The target is a DUF2867 domain-containing protein from a Bacillota bacterium.

Target sequence: MPKCEMWKEFIIDAERAWLRVFDSGKRSPFLSPDGAPLLRLPMRWQRRRCIYNYFRRWWGPTLAGNMLRNLPIFDRGGCLYVAAYDVPPISLNVSQVTLLEDNNERILLRAVLTGGYDEPLVINYVVKKHPLTKHYMIVARSDYEDFRYHGKRIEE

Starting nanobody, numbered sequentially along the chain: QVQLQESGGGLVQAGGSLRLSCAASGGTRSIRVMAWFRQAPGKAREFAAGINLRSGSTDYEDSVKGRFTISRDNAKNTMYLQMNSLKPEDTAVYYCAARYFSFKHTLSYERGYNYWGKGTQVTVSS

The predicted pose of the binder on its target:
């Protein structure tokens, strides 16, 4: 596979990971405190650690942690559910990926994402190779407006 | 990160009016709902008014209906609370809040809000 096509497929999968978990739930009789249907997460994601590990296939520890915290997950009766909220628009169509830098310290990618908003989004990614497992992980993403990746919020 | 800045609080006599503002910055594209909560001395924080930024739908706590009006200026990413016919029991710290998830018109669920301002004091003297 050409190197640019490999990076395009990597970014596509990374950008879809959050929504794959959010959309995976199945009907239940339960409601969130604000009345939204709770959808039972599949067995593979019945532990927060398993969801985190799924995100870690593409994302570094900080961003994967943020993604987990930003899922509307509710614990009920020892099972995990996701609330069927309306979410903000998400640009998931990756039209092009450019390799800007590839050296021993980092890989820098630029992608054009569309589908969530009228205007294309130009996103820069910093990718590093994990020192032990040798897998690639996104450690920085330039679009700070995307709710999926926001850092931890202090409630009240 | 989203930041919320309240302004417009102060001291006012009963029967008077104030207009609170909440300016949102830093990642506001994802915000779906904004609201005002208030906390009177010695009491739990309570919902006052909310607005769905996409639909324009509003909701109000019964004790403020007809006296308070929530509105927005999407171009400035600013929400307003016009407070008329103020009463001493309206004395509280008023907090601006925002959330990026929504469901129908359920605006009063405090724990659903992702971002909070520091609050602005409103004091209504008798």
């Amino acid at each position: 596979m050409p190197k640019c096509e490999m990076w395009k497929e990597f970014i596509i999968d990374a950008e879809r990971a959050w929504l794959r978990v959010f959309d995976s739930g199945k009907r239940s009789p339960f409601l969130s405190p604000d009345g939204a249907p709770l959808l039972r997460l599949p067995m593979r994601w019945q532990r927060r650690r398993c969801i985190y590990n799924y995100f870690r296939r593409w994302w570094g520890p900080t961003l994967a942690g943020n993604m987990l915290r930003n899922l509307p997950i509710f614990d009920r009766g020892g099972c995990l559910y996701v609330a069927a909220y309306d979410v903000p628009p998400i640009s998931l169509n990756v039209s092009q990926v450019t390799l800007l830098e590839d050296n021993n310290e980092r890989i820098l990618l630029r992608a054009v994402l569309t589908g969530g908003y009228d205007e294309p989004l130009v996103i820069n990614y910093v990718v590093k190779k994990h020192p032990l497992t040798k897998h690639y992980m996104i450690v920085a993403r330039s679009d700070y407006e995307d709710f999926r990746y926001h850092g931890k919020r202090i409630e009240e | 990160q989203v930041q919320l800045q309240e302004s417009g609080g102060g001291l006012v006599q009963a029967g008077g009016s104030l207009r609170l503002s909440c300016a949102a910055s830093g990642g506001t594209r994802s915000i779906r709902v904004m609201a005002w909560f208030r906390q009177a001395p010695g009491k739990a924080r309570e919902f006052a008014a909310g607005i769905n930024l996409r639909s324009g739908s509003t909701d109000y706590e019964d004790s403020v209906k007809g006296r308070f009006t929530i509105s927005r200026d999407n171009a400035k990413n600013t929400m307003y609370l016009q407070m008329n016919s103020l009463k001493p029991e309206d004395t509280a710290v008023y907090y601006c809040a925002a959330r990026y998830f929504s469901f129908k018109h359920t605006l009063s669920y405090e724990r659903g809000y992702n971002y909070w301002g520091k609050g602005t004091q409103v004091t209504v003297s008798s």

All structures and binding effects described here are computed predictions that have not been tested by experiment.

The first step combined Phe103Trp and Asn114Arg in the nanobody's CDR3, and was predicted to be very harmful relative to the starting design, which remained the reference. Phe103 had rested against the target's Gly35, Ala36, Pro37 and Tyr85, while Asn114 had no stable contact. The variant could not be placed reliably. Tryptophan may have been too large, but the added arginine could also have been responsible.

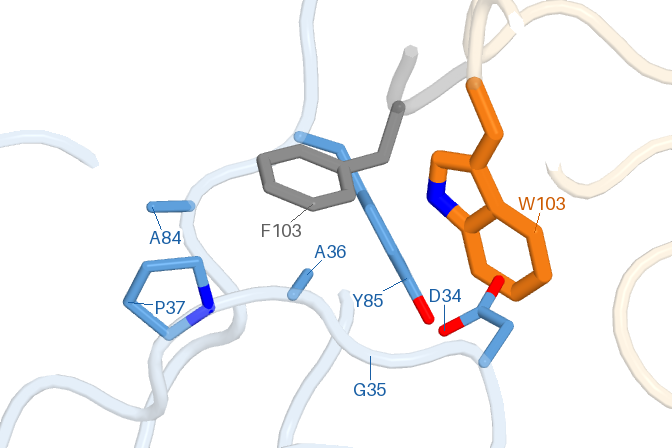
Phe103Trp overlaid on the reference pose near the target's Gly35, Pro37 and Tyr85, with the old side chain gray, the new one orange and target residues blue. The close-ups each come from a single predicted structure, whose polar contacts are dashed; the discussion ignores those that don't recur across predictions.

Gly26Phe and Ser30Pro, both in CDR1, were predicted to destabilize the complex severely and were dropped. Gly26 had only grazed the target's Tyr144, whereas Ser30 lay against its Pro88 and Phe147 and hydrogen-bonded to its Glu145 backbone. No dependable binding mode emerged. Losing a flexible glycine or introducing a rigid proline could each have reshaped the loop.

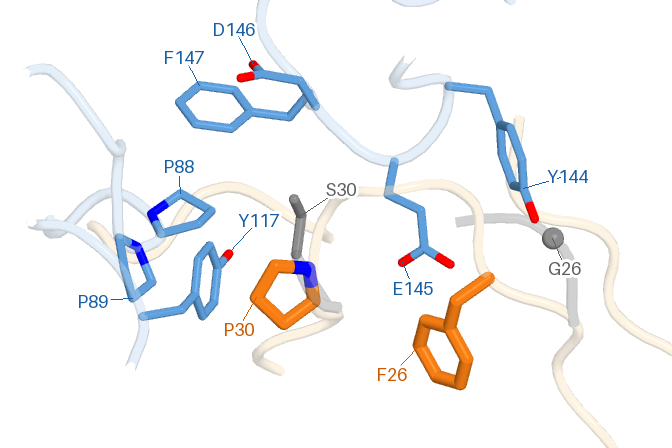
Gly26Phe and Ser30Pro overlaid on the reference pose near the target's Pro88, Tyr144, Glu145 and Phe147.

Pairing Ser30Tyr with Tyr115Phe in CDR3 was predicted to be harmless but no help, so the reference stood. Tyr30 covered more of the target and hydrogen-bonded to its Asp143 and Asp146. However, Phe115 lacked the hydroxyl that had bonded to the target's His150, and the nanobody's Arg29 and Tyr100 lost their hydrogen bonds to Glu145 and Asn70, respectively. Gains and losses apparently cancelled.

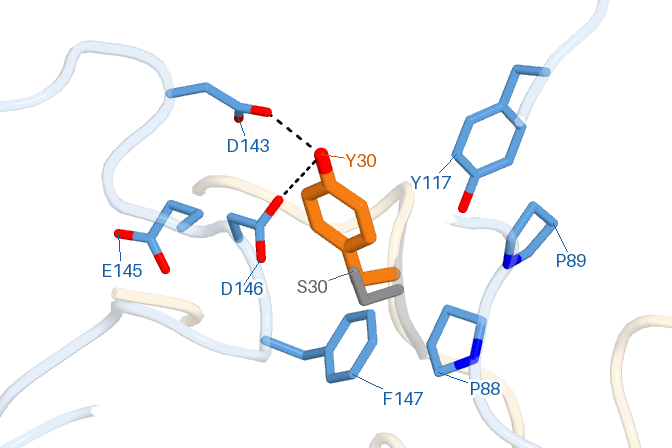
Ser30Tyr beside the target's Pro88, Asp143, Asp146 and Phe147.

Next came Gly26Tyr with Arg99Asn in CDR3, a pair predicted to be strongly harmful and not kept. Arg99 had formed a salt bridge with the target's Asp34, which neutral asparagine cannot reproduce. With no credible pose to inspect, that loss could not be separated from the effect of a ring at position 26.

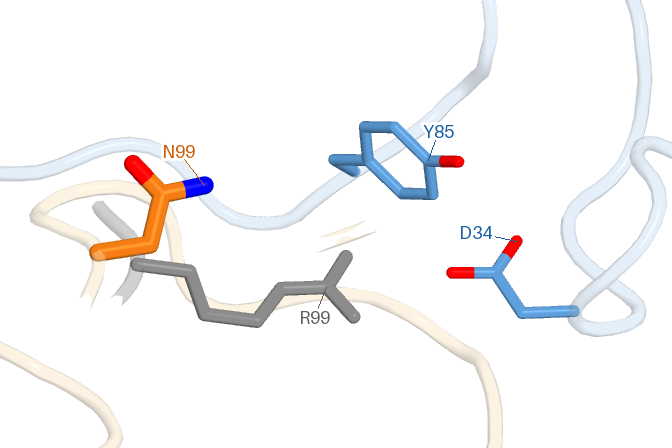
Arg99Asn overlaid on the reference pose near the target's Asp34 and Tyr85.

Gly27Phe, a single CDR1 swap, was predicted to destabilize the complex greatly and was discarded. The glycine had lightly brushed the target's Tyr144, Glu145 and His150, and the variant's placement was uncertain. A purely nonpolar ring may have been a poor neighbor for this acidic stretch of the target.

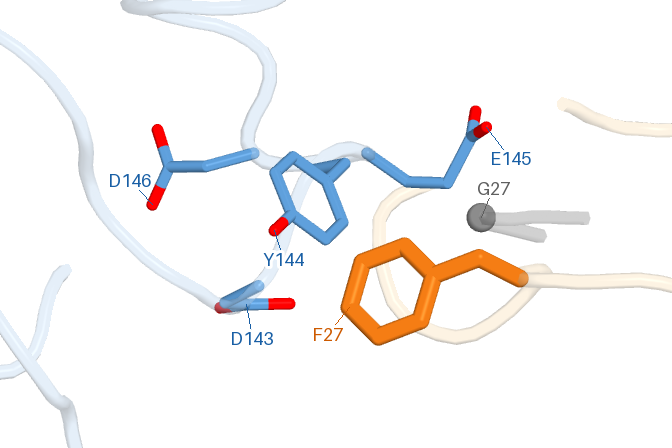
Gly27Phe near the target's Asp143, Tyr144, Glu145 and Asp146.

For Arg29Leu with Ser30Asp in CDR1, the prediction was again very harmful, leaving the reference unchanged. Arg29 had made a salt bridge to the target's Asp143, and both packed against and hydrogen-bonded to its Tyr117 and Glu145. The variant had no reliable pose. Removing a positive charge and adding a negative one plausibly both worked against binding beside these carboxylates.

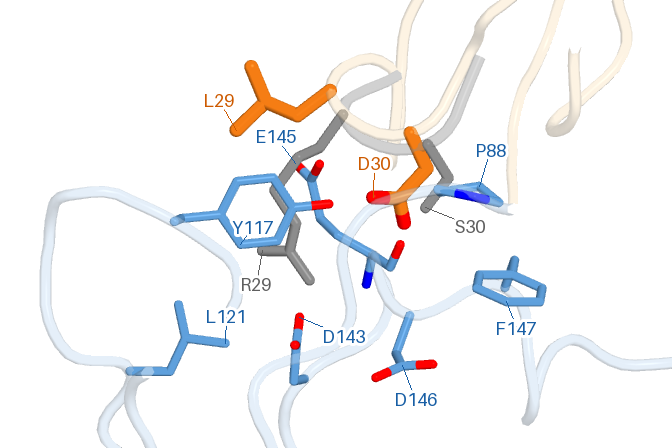
Arg29Leu and Ser30Asp overlaid on the reference pose near the target's Tyr117, Asp143 and Glu145.

Arg32Met in CDR1 was predicted to stabilize the complex, and this variant became the reference. Arginine had touched only the target's Pro88, whereas methionine lay along Asp86, Val87 and Pro88. The nanobody's Phe101 also reached Pro88, and its Tyr100 switched hydrogen-bond partners from Asn70 to His150. A flexible, nonpolar side chain probably suited the valine and proline better than a charge with no salt bridge.

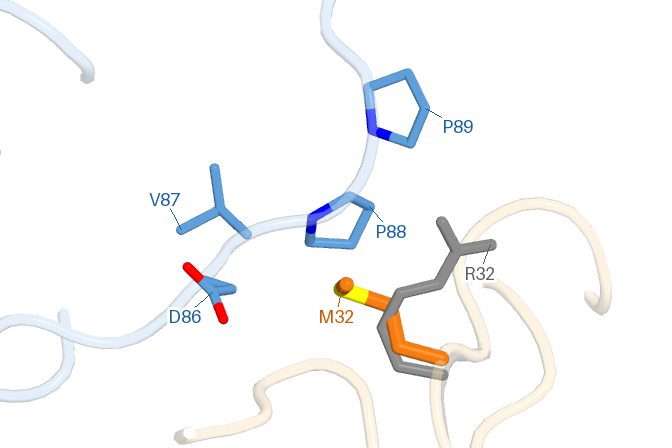
Arg32Met against the target's Asp86, Val87 and Pro88.

The step combining Ser30His with Tyr109Leu in CDR3 was predicted to be harmful and was not carried forward. His30 hydrogen-bonded to the target backbone at Pro89, Glu145 and Phe147, and Leu109 kept the tyrosine's contacts with Pro33 and Asp34. The nanobody's Phe101, however, lost its contact with Pro88. That loss or the smaller side chain at 109 may have outweighed the extra hydrogen bonds.

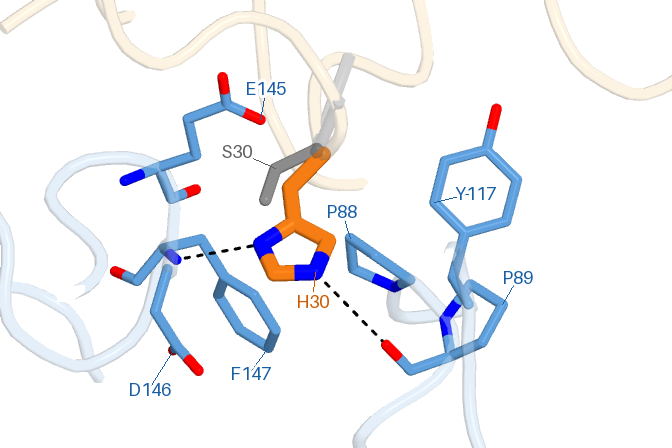
Ser30His among the target's Pro88, Pro89, Glu145 and Phe147.

Thr106Tyr in CDR3 was predicted to leave stability essentially unchanged, and threonine was retained. Both side chains simply leaned on the target's Asp34, so the larger ring found no additional partner.

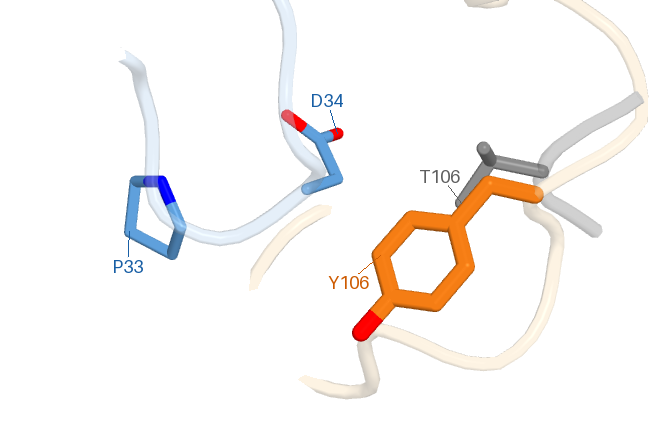
Thr106Tyr beside the target's Pro33 and Asp34.

Arg29Ser together with Arg99His was predicted to destabilize the complex sharply and was set aside. The swaps removed the arginines that had paired with the target's Asp143 and Asp34, and no convincing pose remained. Serine is short and histidine is mostly neutral, so neither was likely to replace a salt bridge.

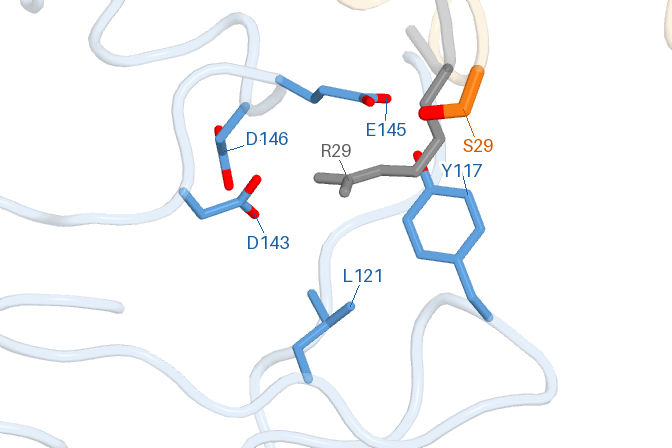
Arg29Ser overlaid on the reference pose near the target's Tyr117, Asp143 and Glu145.

Another step joined Arg29Tyr to Tyr115Arg, was predicted to be highly harmful, and left the reference in place. Tyr115 had by then only skimmed the target's His150 and Arg153, but an arginine there might have been repelled by Arg153. Tyrosine at 29, meanwhile, offered no charge for Asp143. The variant's position was too uncertain to distinguish these explanations.

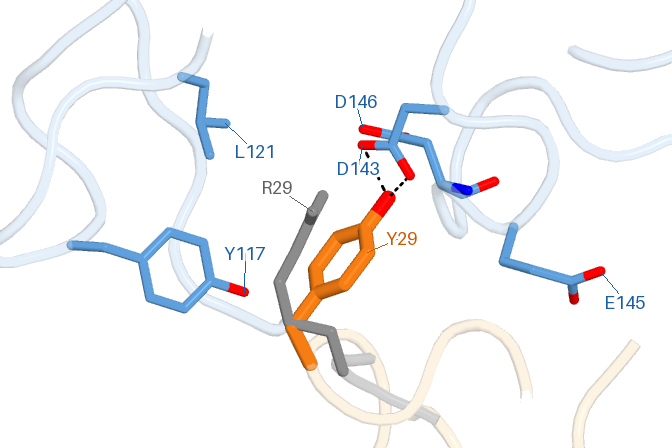
Arg29Tyr near the target's Tyr117, Asp143 and Glu145.

Made alone, Arg29Glu was predicted to destabilize the complex severely and was rejected. It reversed the charge facing the target's Asp143 and Glu145, and the modeled complex lost any well-defined arrangement. This swap isolated position 29, and it agreed with the paired swaps in suggesting that this acidic patch favored arginine.

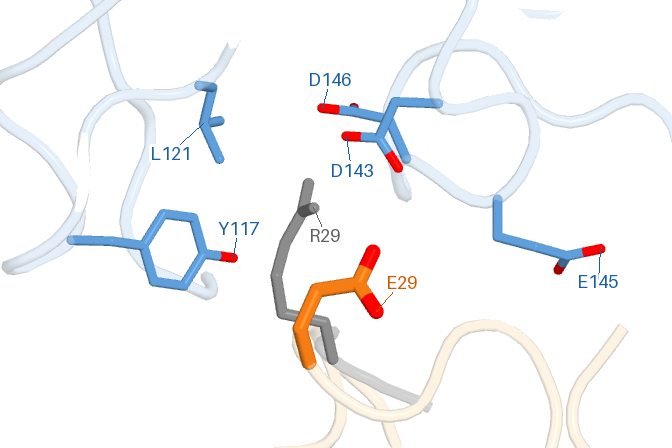
Arg29Glu near the target's Tyr117, Asp143 and Glu145.

Tyr100Arg in CDR3 was predicted to be helpful and gave a new reference. Arginine kept the contact with the target's Phe147 but gave up the hydrogen bond to His150. The nanobody's Arg29 and Ser30 also lost contacts with Glu145, and Ser30 left Pro88. The contacts did not explain the gain, although a general attraction to the acidic surface was one possibility.

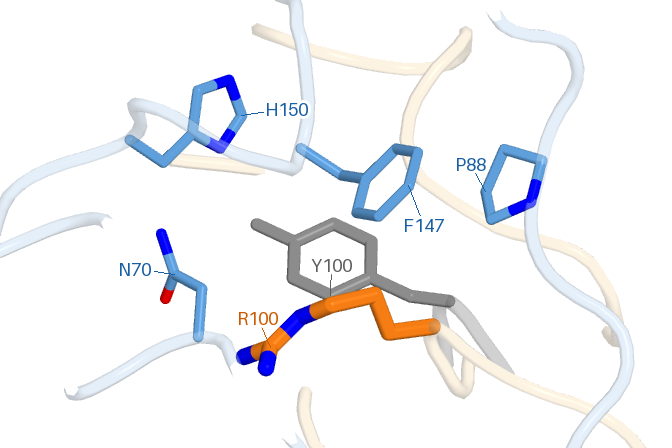
Tyr100Arg near the target's Asn70, Phe147 and His150.

Phe103Tyr and Thr106Asn were together predicted to stabilize the complex, and both entered the reference. Tyr103 preserved the ring's contacts with the target's Gly35, Ala36, Pro37 and Tyr85. Asn106 hydrogen-bonded to the backbone of the target's Asp34, a residue that threonine was by then hardly reaching. That bond may have contributed, but neither swap was tested alone.

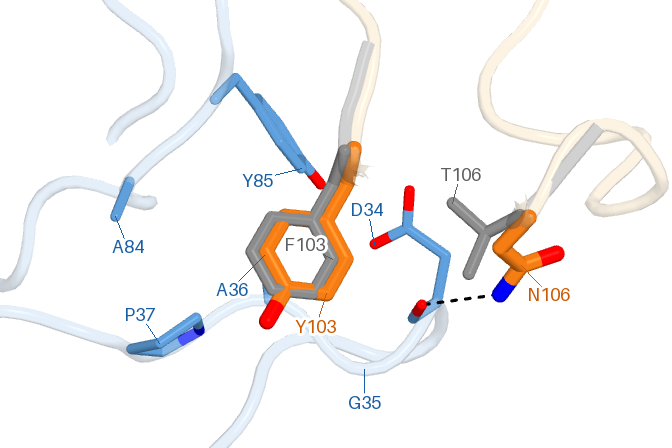
Phe103Tyr and Thr106Asn near the target's Asp34, Gly35, Pro37 and Tyr85.

The combination of Gly27Tyr and Tyr103Pro was predicted to be helpful, and it became the reference. Where glycine had only grazed the target's Glu145, Tyr27 lay against Asp143, Glu145 and Asp146 and hydrogen-bonded to Asp143. Pro103 kept the contact with Tyr85 and exchanged Gly35 through Pro37 for Asp34. The nanobody's Asn106 lost its hydrogen bond, and Ser30 left Phe147. The hydroxyl could explain why Tyr27 fared differently from Phe27, but the proline and the intervening swaps prevented a clean comparison.

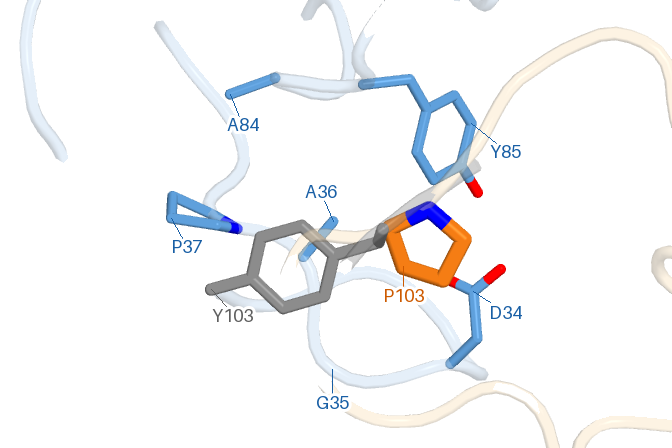
Tyr103Pro beside the target's Asp34 and Tyr85.

This design was the best overall, carrying Gly27Tyr, Arg32Met, Tyr100Arg, Phe103Pro and Thr106Asn relative to the start. It had a confidently modeled interface and was predicted to form a far more stable complex than the starting nanobody.

Final sequence: QVQLQESGGGLVQAGGSLRLSCAASGYTRSIMVMAWFRQAPGKAREFAAGINLRSGSTDYEDSVKGRFTISRDNAKNTMYLQMNSLKPEDTAVYYCAARRFSPKHNLSYERGYNYWGKGTQVTVSS

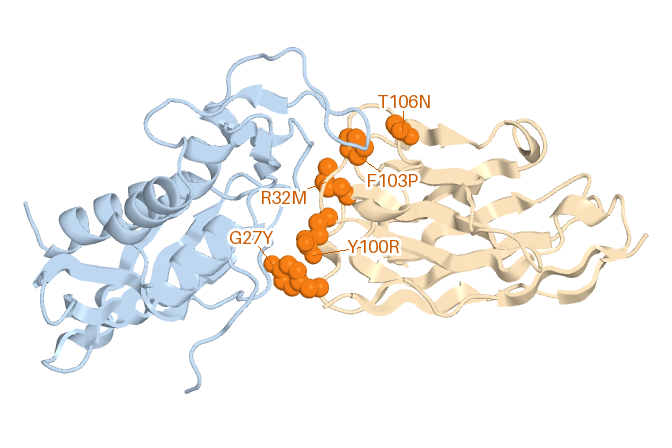
The whole final complex, with the target pale blue, the nanobody pale orange and the side chains that differ from the start shown as orange spheres.

The predictions favored a binder with a nonpolar center. The nanobody's Phe101 lay against the target's Trp18, Pro72, Tyr85, Val87, Pro88 and Phe147, while Ser102 made a backbone-to-backbone hydrogen bond with Asp86, though neither position was varied. Beside them, methionine was preferred to arginine at 32 for covering the target's Val87 and Pro88.

Around that center, the predictions favored charged or hydrogen-bonding partners for the target's acidic residues. On one side, these were the nanobody's Tyr27 and Arg29 near Asp143 and Glu145, although Arg29 retained only its packing against Tyr117 in the final model. On the other, Arg99 paired with the target's Asp34, supported by Pro103 and Tyr109. Arginine was also preferred at 100, for reasons that remained unclear.

The clearest swaps to avoid were glutamate at 29 and phenylalanine at 27, each predicted to be very harmful alone. Other replacements of Arg29 or Arg99, rings at 26, proline or aspartate at 30, and tryptophan at 103 were disfavored only as parts of pairs. Extra bulk at 106 brought no predicted benefit, nor did the pairs that added hydrogen bonds at 30 while giving up contacts elsewhere.